This site on nitroreductase posed a mixed chemical problem: aromatic and aliphatic side chains lay among charged residues and exposed backbone groups. A binder had to cover the nonpolar surface without burying polar atoms that lacked a partner.

Target sequence: MAVVDSPVGWVNKHIRNYIESDGAKGHEWRSGVYTLLLTTIGRKSGQPRRTALIYQPYGDAYVIVASYGGSPDHPAWYKNLEANPTVDVQVGADEFTATARTTSGDERAELWKLMNEVWPDYEGYQKKTDREIPVVVLDRV

Starting 68-residue minibinder: HIDRDEAFDLLKELYIELAKAGYTEDEIDAKQFAFIEKRYGVKWEDLSEKDQSFFLYAMMQIATNYNN

In silico complex, binder last:
């Protein structure tokens, strides 16, 4: 596994290993830290684009955060799902279509706390940028 | 000690430079890891699990963002 011995090529290997193992490799990425694969429609290309994201469960839905390290612009995957909120998701072996929705108000505040429990770096990222970092719920279709 | 906010920005800028220069993803990964070791004076295997996890997740976000 590239992560243990050599980190070279790790980005492509994580996603490939996730898909090929039906999530057995990569779903629990670190102790207590889980990732999903998100596929959005590229707003420029019209082609499916995939990334791996840390998530938390939220009932039958899933929560992800568009932090992009506190960059001043939203990540491309967030811009893509704003343009087309119908996305494909893989959580472990479970593959499904979801509707993405950006949370606001009290719901966002609660989910922001939930996500900071698994990945505390989000607090630092919010301080780094003037944009309100989106907290997105993926509702199963 | 690693300034994670600075580190993300440096890795992002490096990725963009290398991608424009035509390096492959594997070559970019290798250069980013070498950059981390040099910039912070550490070997990869001597980083804490939390620091390794930070760098790996940052690289995932940067790489997948660059293409869309």
């Amino acid at each position: 596994m590239a992560v243990v011995d050599s980190p070279v090529g790790w980005v492509n290997k994580h996603i490939r290993n996730y898909i090929e193992s039906d999530g057995a490799k990569g779903h629990e990425w670190r102790s207590g830290v889980y990732t999903l694969l998100l596929t959005t429609i590229g707003r420029k290309s019209g082609q499916p684009r995939r990334t791996a994201l840390i998530y938390q469960p939220y009932g039958d839905a899933y929560v992800i955060v568009a932090s992009y390290g506190g960059s001043p612009d939203h990540p491309a995957w967030y811009k893509n799902l704003e343009a087309n909120p119908t996305v494909d998701v893989q959580v472990g072996a479970d593959e499904f279509t979801a509707t993405a929705r950006t949370t606001s108000g009290d719901e966002r505040a609660e989910l922001w706390k939930l996500m900071n429990e698994v990945w505390p770096d989000y607090e630092g990222y919010q301080k780094k940028t003037d944009r309100e970092i989106p907290v997105v719920v993926l509702d199963r279709v | 000690h690693i300034d994670r906010d600075e580190a993300f920005d440096l890795l992002k800028e490096l990725y963009i430079e290398l991608a424009k220069a035509g390096y492959t993803e594997d070559e970019i990964d290798a250069k980013q890891f070498a950059f981390i070791e040099k910039r912070y004076g550490v070997k990869w295997e001597d980083l804490s699990e939390k620091d390794q996890s930070f760098f790996l997740y940052a690289m995932m976000q940067i790489a997948t963002n660059y293409n869309n």

All structures and binding outcomes here were computer predictions from a model's assessment of the interface, and none was measured. Each step was compared with the parent sequence, meaning the best design up to that point, and only beneficial steps were carried forward.

## Step 1: Positions 54, 57 and 65

Mutating phenylalanine 54 to glutamate, tyrosine 57 to isoleucine and asparagine 65 to threonine, all in binder helix 3, was predicted to be strongly deleterious. No reliable complex emerged. Tyr57 had rested against target Trp29, Leu53, Ile54 and Trp119, and both it and Asn65 had hydrogen-bonded to the target backbone. Losing these anchors may have unseated the helix.

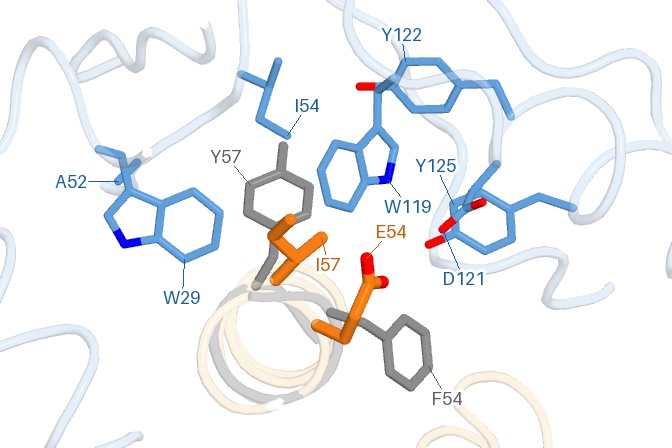
Tyrosine 57 to isoleucine and phenylalanine 54 to glutamate, old side chains gray and new orange, with target residues including Trp29 and Trp119 in blue. Only one of the repeated predictions is pictured each time, with dashes for its possible hydrogen bonds; only those that persist from model to model count as bonds in the text.

## Step 2: Positions 29, 53 and 60

Aspartate 29 to phenylalanine, serine 53 to valine and methionine 60 to arginine were together predicted to be severely deleterious. The binder could not be placed with confidence. Its Met60 had occupied a largely nonpolar patch including target Trp10, Val11 and Ala52, probably a costly place for a charge.

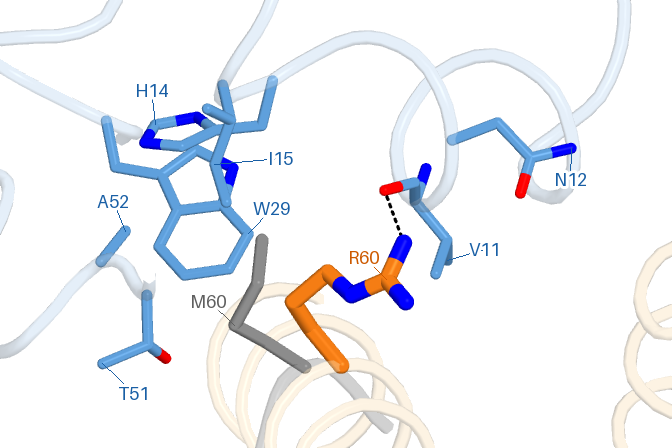
Methionine 60 to arginine near target Val11, His14 and Ala52.

## Step 3: Positions 4, 27 and 68

Arginine 4 to histidine, glutamate 27 to glutamine and asparagine 68 to tyrosine were predicted to be strongly beneficial, and entered the parent sequence. In helix 1, His4 replaced a salt bridge to target Asp121 with a hydrogen bond and packing. The terminal tyrosine's backbone hydrogen-bonded to target Arg49, which asparagine had simply touched. Position 27 made no lasting contact either way. No single mutation could be credited.

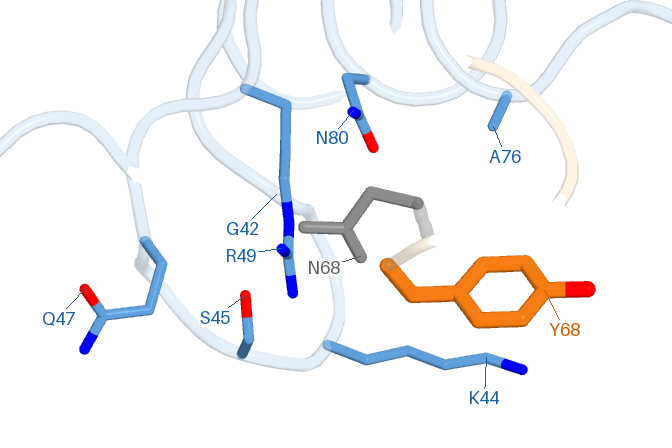
Asparagine 68 to tyrosine near target Arg49 and Ala76.

## Step 4: Positions 64, 65 and 68

The prediction for threonine 64 to aspartate, asparagine 65 to leucine and tyrosine 68 to glutamine was strongly deleterious. No dependable binding arrangement remained. Binder Thr64 had hydrogen-bonded to target Thr51, and Asn65 to target Tyr68 and Ala76. Leucine's side chain cannot form such bonds, which may have contributed.

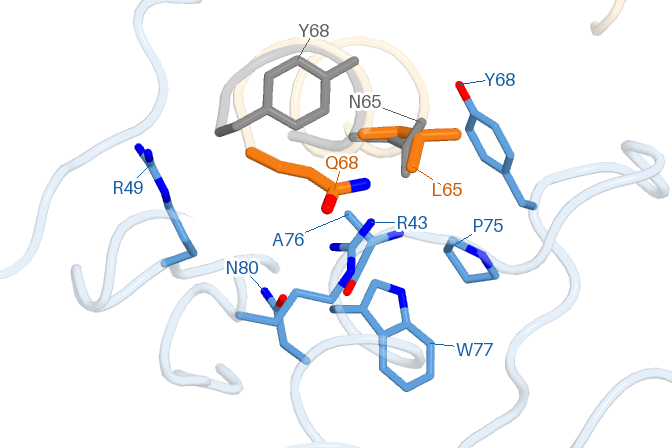
Tyrosine 68 to glutamine and asparagine 65 to leucine, overlaid on the parent's pose near target Arg49, Tyr68 and Ala76.

## Step 5: Positions 9, 49 and 63

Combining aspartate 9 to methionine, glutamate 49 to serine and alanine 63 to methionine was predicted to be deleterious. Position 9 lost its salt bridge to target Lys128, and position 49 its hydrogen bond to target Ser31. Met63 reached target Asn12, apparently too little compensation.

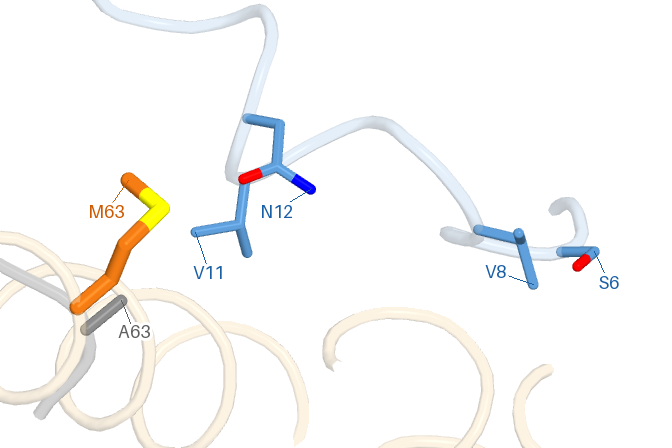
Alanine 63 to methionine beside target Val11 and Asn12.

## Step 6: Positions 8, 25 and 29

Phenylalanine 8 to aspartate, glutamate 25 to tryptophan and aspartate 29 to proline were predicted to be highly deleterious. Asp8 gained a salt bridge to target Lys128 but gave up packing against target Tyr68 and Gly69. Proline removed a hydrogen bond to the backbone of target Trp10 and may have strained helix 2.

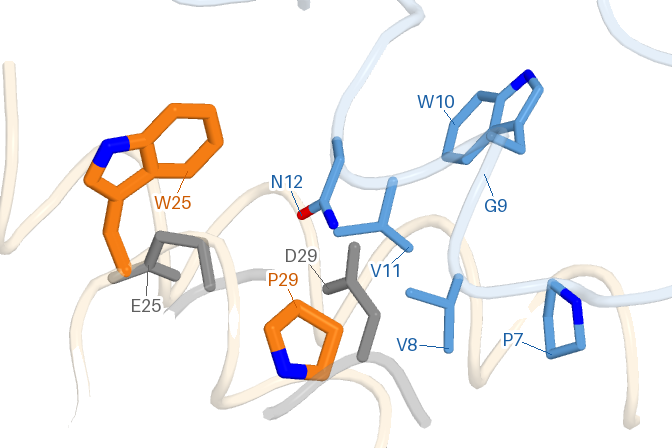
Aspartate 29 to proline and glutamate 25 to tryptophan near target Val8, Trp10 and Asn12.

## Step 7: Position 8

Alone, phenylalanine 8 to histidine was predicted to be strongly deleterious. The smaller, more polar ring still met target Gly69 but lost target Tyr68, suggesting that this loop needed a broad nonpolar face.

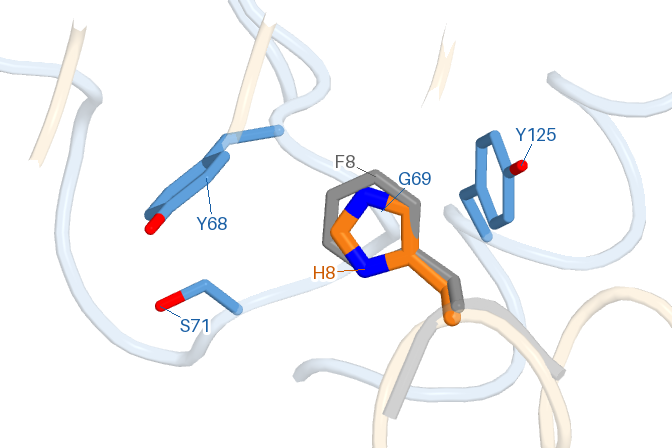
Phenylalanine 8 to histidine beside target Tyr68 and Gly69.

## Step 8: Position 53

A strongly deleterious effect was predicted for serine 53 to isoleucine. Isoleucine touched target Trp29, Arg30 and Trp119, but the backbone hydrogen bond to Trp29 disappeared, as did the contacts of binder Glu49. The branched side chain probably crowded this close approach.

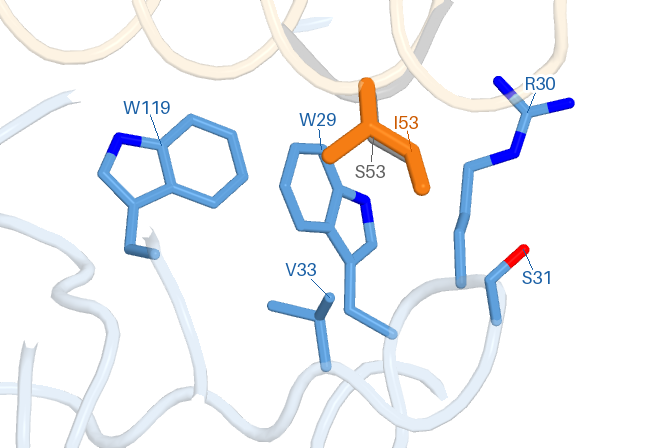
Serine 53 to isoleucine among target Trp29, Arg30 and Trp119.

## Step 9: Position 29

Aspartate 29 to phenylalanine was predicted to be beneficial, and joined the parent sequence. The ring lay against target Trp10, where aromatic packing apparently outweighed aspartate's lost hydrogen bond. Binder Lys50 also engaged target Arg30, although Leu56 and Met60 lost some packing. In step 2, the accompanying mutations had masked this benefit.

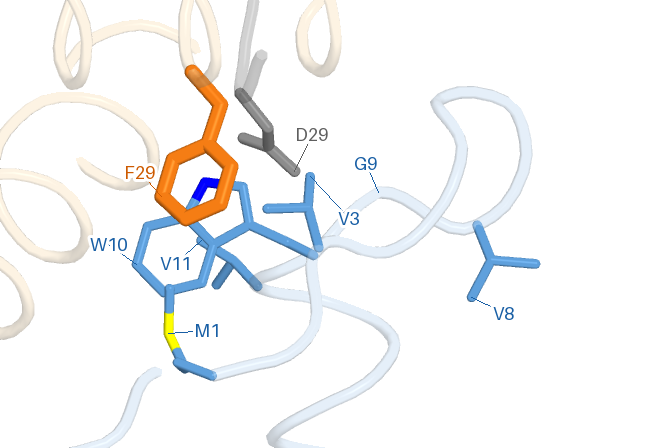
Aspartate 29 to phenylalanine beside target Trp10.

## Step 10: Position 68

Returning tyrosine 68 to asparagine was predicted to be neutral, so tyrosine stayed. In this parent it touched target Arg49, Arg50, Ala76 and Trp77 and hydrogen-bonded to nearby backbone, whereas asparagine touched only Arg49. Extensive contacts at the chain's end seemed to be worth little.

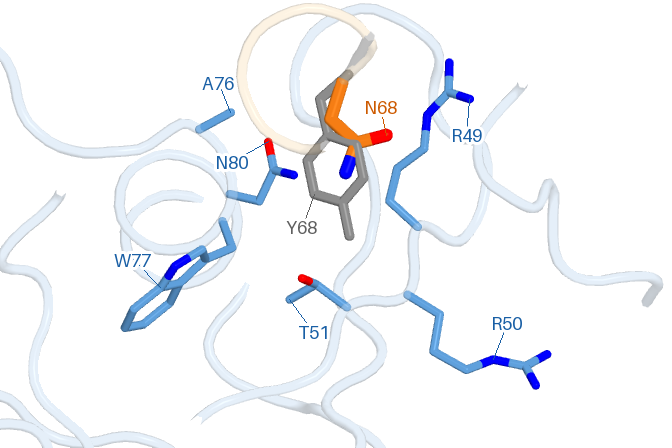
Tyrosine 68 to asparagine near target Arg49, Arg50 and Trp77.

## Step 11: Positions 4, 5 and 53

Histidine 4 to arginine, aspartate 5 to alanine and serine 53 to glycine were predicted to be neutral as a set. Arg4 restored the salt bridge to target Asp121, and Ala5 met target Tyr125. Gly53 lost target Arg30 but, unlike isoleucine, kept the backbone bond to Trp29. Gains and losses may have cancelled.

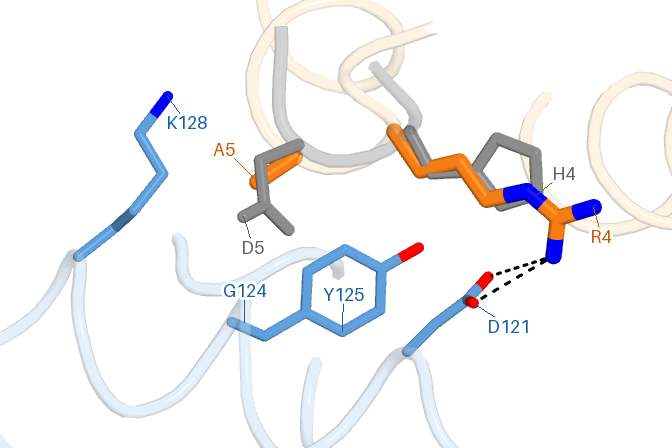
Aspartate 5 to alanine and histidine 4 to arginine near target Asp121, Tyr125 and Lys128.

## Step 12: Position 8

Phenylalanine 8 to tyrosine was predicted to be severely deleterious. Phenylalanine had fitted against target Tyr68, Gly69 and Tyr125. The added hydroxyl may have lacked room or a partner, but no trustworthy complex was obtained to show this.

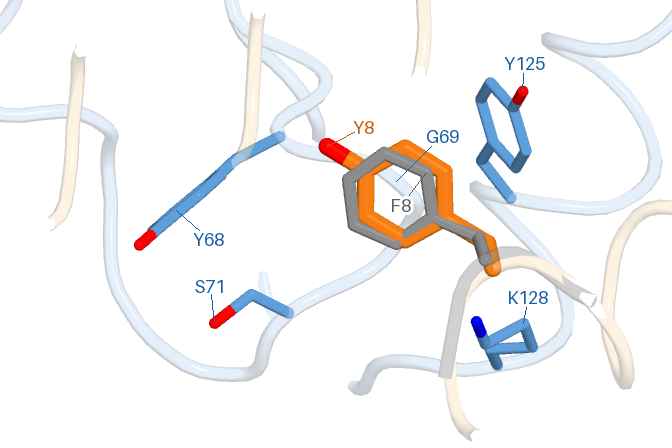
Phenylalanine 8 to tyrosine near target Tyr68, Gly69 and Tyr125.

## Step 13: Positions 54, 60 and 65

Together, phenylalanine 54 to tryptophan, methionine 60 to tryptophan and asparagine 65 to threonine were predicted to be strongly deleterious. Trp54 hydrogen-bonded to target Asp121 and Tyr125, which phenylalanine had only grazed. However, Thr65 lost the bonds to target Tyr68 and Ala76, and Trp60 may have been too bulky.

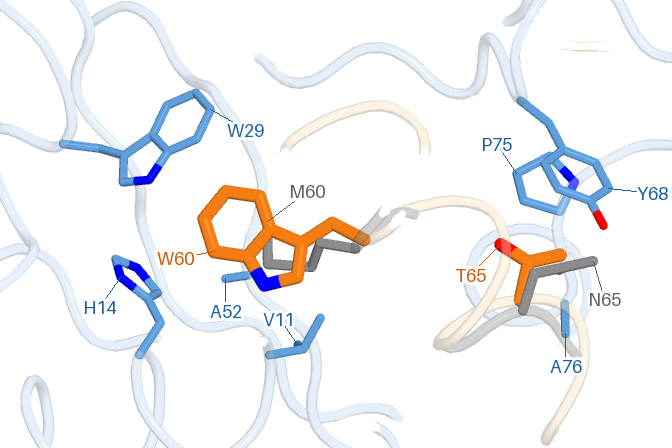
Methionine 60 to tryptophan and asparagine 65 to threonine near target Val11, Trp29 and Tyr68.

## Step 14: Positions 8, 60 and 61

The prediction was highly deleterious for phenylalanine 8 to histidine, methionine 60 to tryptophan and glutamine 61 to serine. His8 again lost target Tyr68, which alone might have explained the result. Ser61 no longer reached the backbone of target Ala52, although Trp60 bonded there instead.

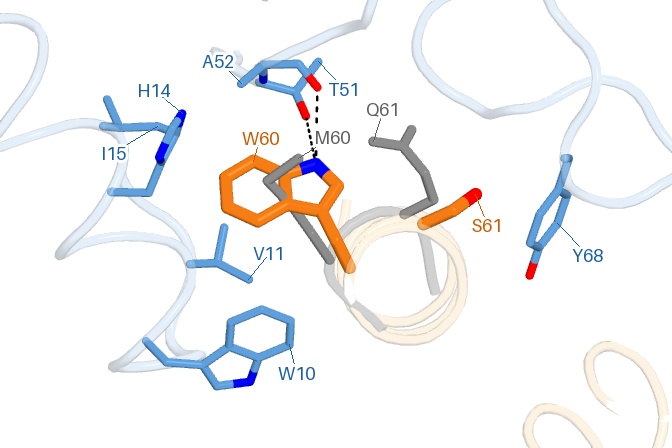
Methionine 60 to tryptophan and glutamine 61 to serine near target Thr51, Ala52 and Tyr68.

## Step 15: Positions 5, 56 and 68

Aspartate 5 to leucine, leucine 56 to tyrosine and tyrosine 68 to leucine were predicted to be deleterious. Tyr56 reached beyond target Trp29 to Trp10, Val11 and His14, but the binder shifted and its Phe29 left Trp10. The two binder rings may have competed for that surface.

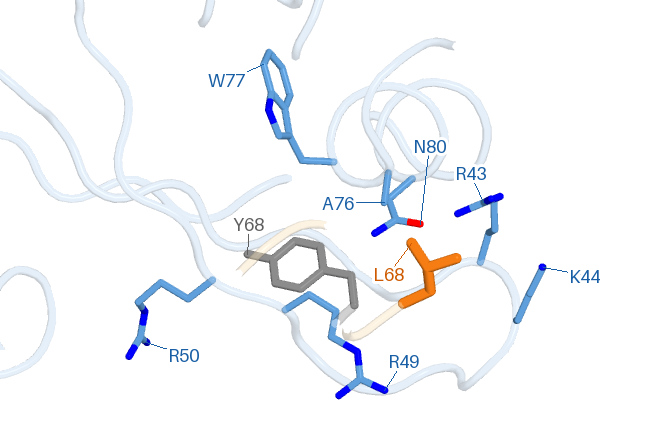
Tyrosine 68 to leucine near target Arg49 and Ala76.

## Step 16: Position 60

By itself, methionine 60 to phenylalanine was predicted to be deleterious. The ring gained target His14 and Ile15 but lost Trp29, while binder Glu49 released target Arg30 and Ser31. Flexible methionine probably fitted this patch better than a rigid ring.

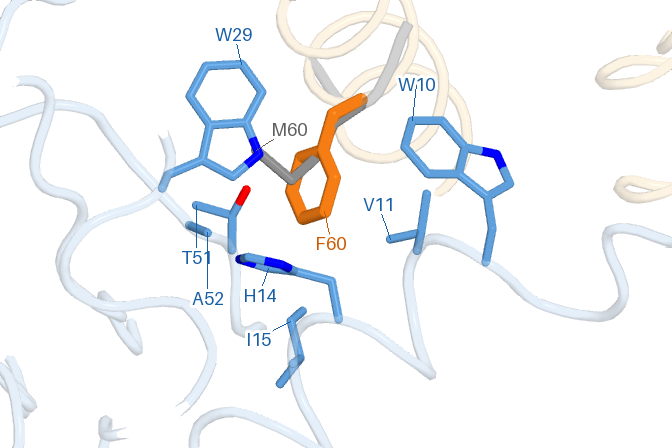
Methionine 60 to phenylalanine among target His14, Ile15 and Trp29.

## Step 17: Positions 5, 63 and 68

Aspartate 5 to alanine, alanine 63 to glutamine and tyrosine 68 to glutamine were predicted to be beneficial, giving a new parent sequence. Ala5 met target Tyr125 and kept the backbone bond to Lys128. Gln63 settled against target Val11, which alanine had scarcely reached, and Gln68 exchanged bonds to the target backbone for one to target Asn80. Their separate contributions were unresolved.

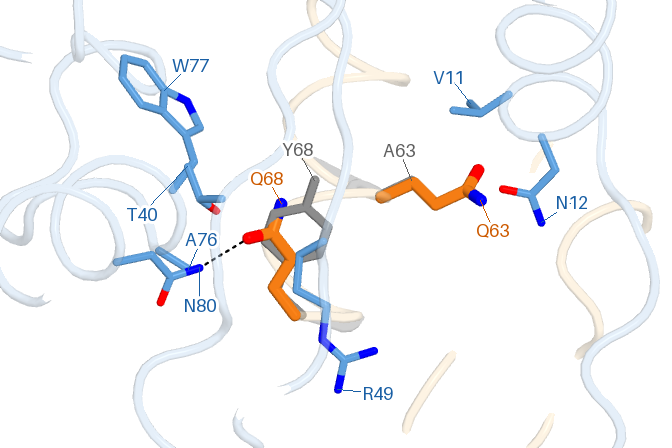
Tyrosine 68 to glutamine and alanine 63 to glutamine near target Asn80 and Val11.

## Step 18: Position 8

A neutral effect was predicted for phenylalanine 8 to tryptophan, and phenylalanine stayed. The indole kept contact with target Tyr68 and Gly69 and added Tyr125, apparently supplying an equivalent nonpolar face.

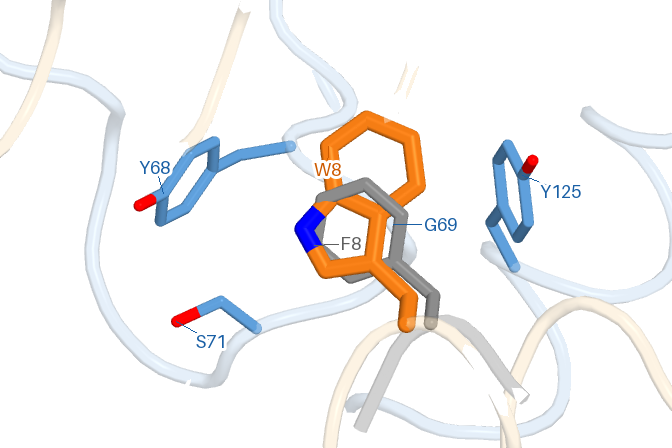
Phenylalanine 8 to tryptophan beside target Tyr68, Gly69 and Tyr125.

## What the predictions favored

The best design came from step 17 and was predicted to bind far better than the start, from which it differed by His4, Ala5, Gln27, Phe29, Gln63 and Gln68.

Final sequence: HIDHAEAFDLLKELYIELAKAGYTEDQIFAKQFAFIEKRYGVKWEDLSEKDQSFFLYAMMQIQTNYNQ

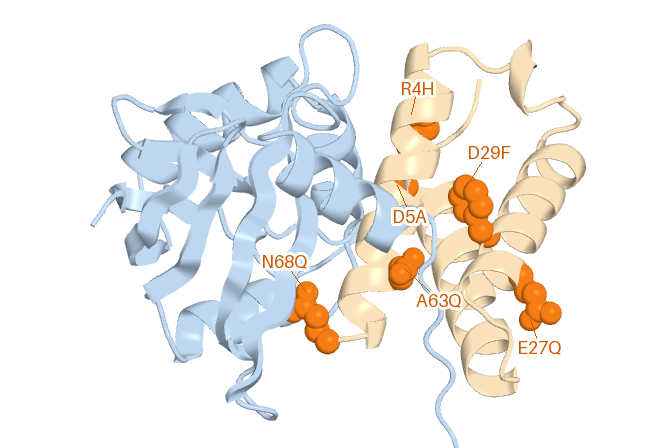
The final complex, target pale blue and binder pale orange, with side chains that differ from the start as orange spheres.

The predictions favored nonpolar anchors of specific shape: phenylalanine or tryptophan at binder position 8 against target Tyr68 and Gly69, phenylalanine at 29 against target Trp10, and methionine at 60 against target Val11 and Ala52. Position 53 appeared to need a small side chain, while position 68 was more tolerant.

They also favored keeping binder Tyr57, Gln61, Thr64 and Asn65 for hydrogen bonding, and Asp9 opposite target Lys128, although these were only changed in combinations. They argued against histidine or tyrosine at 8, branched bulk at 53 and aromatic rings at 60, even where a larger residue added contacts.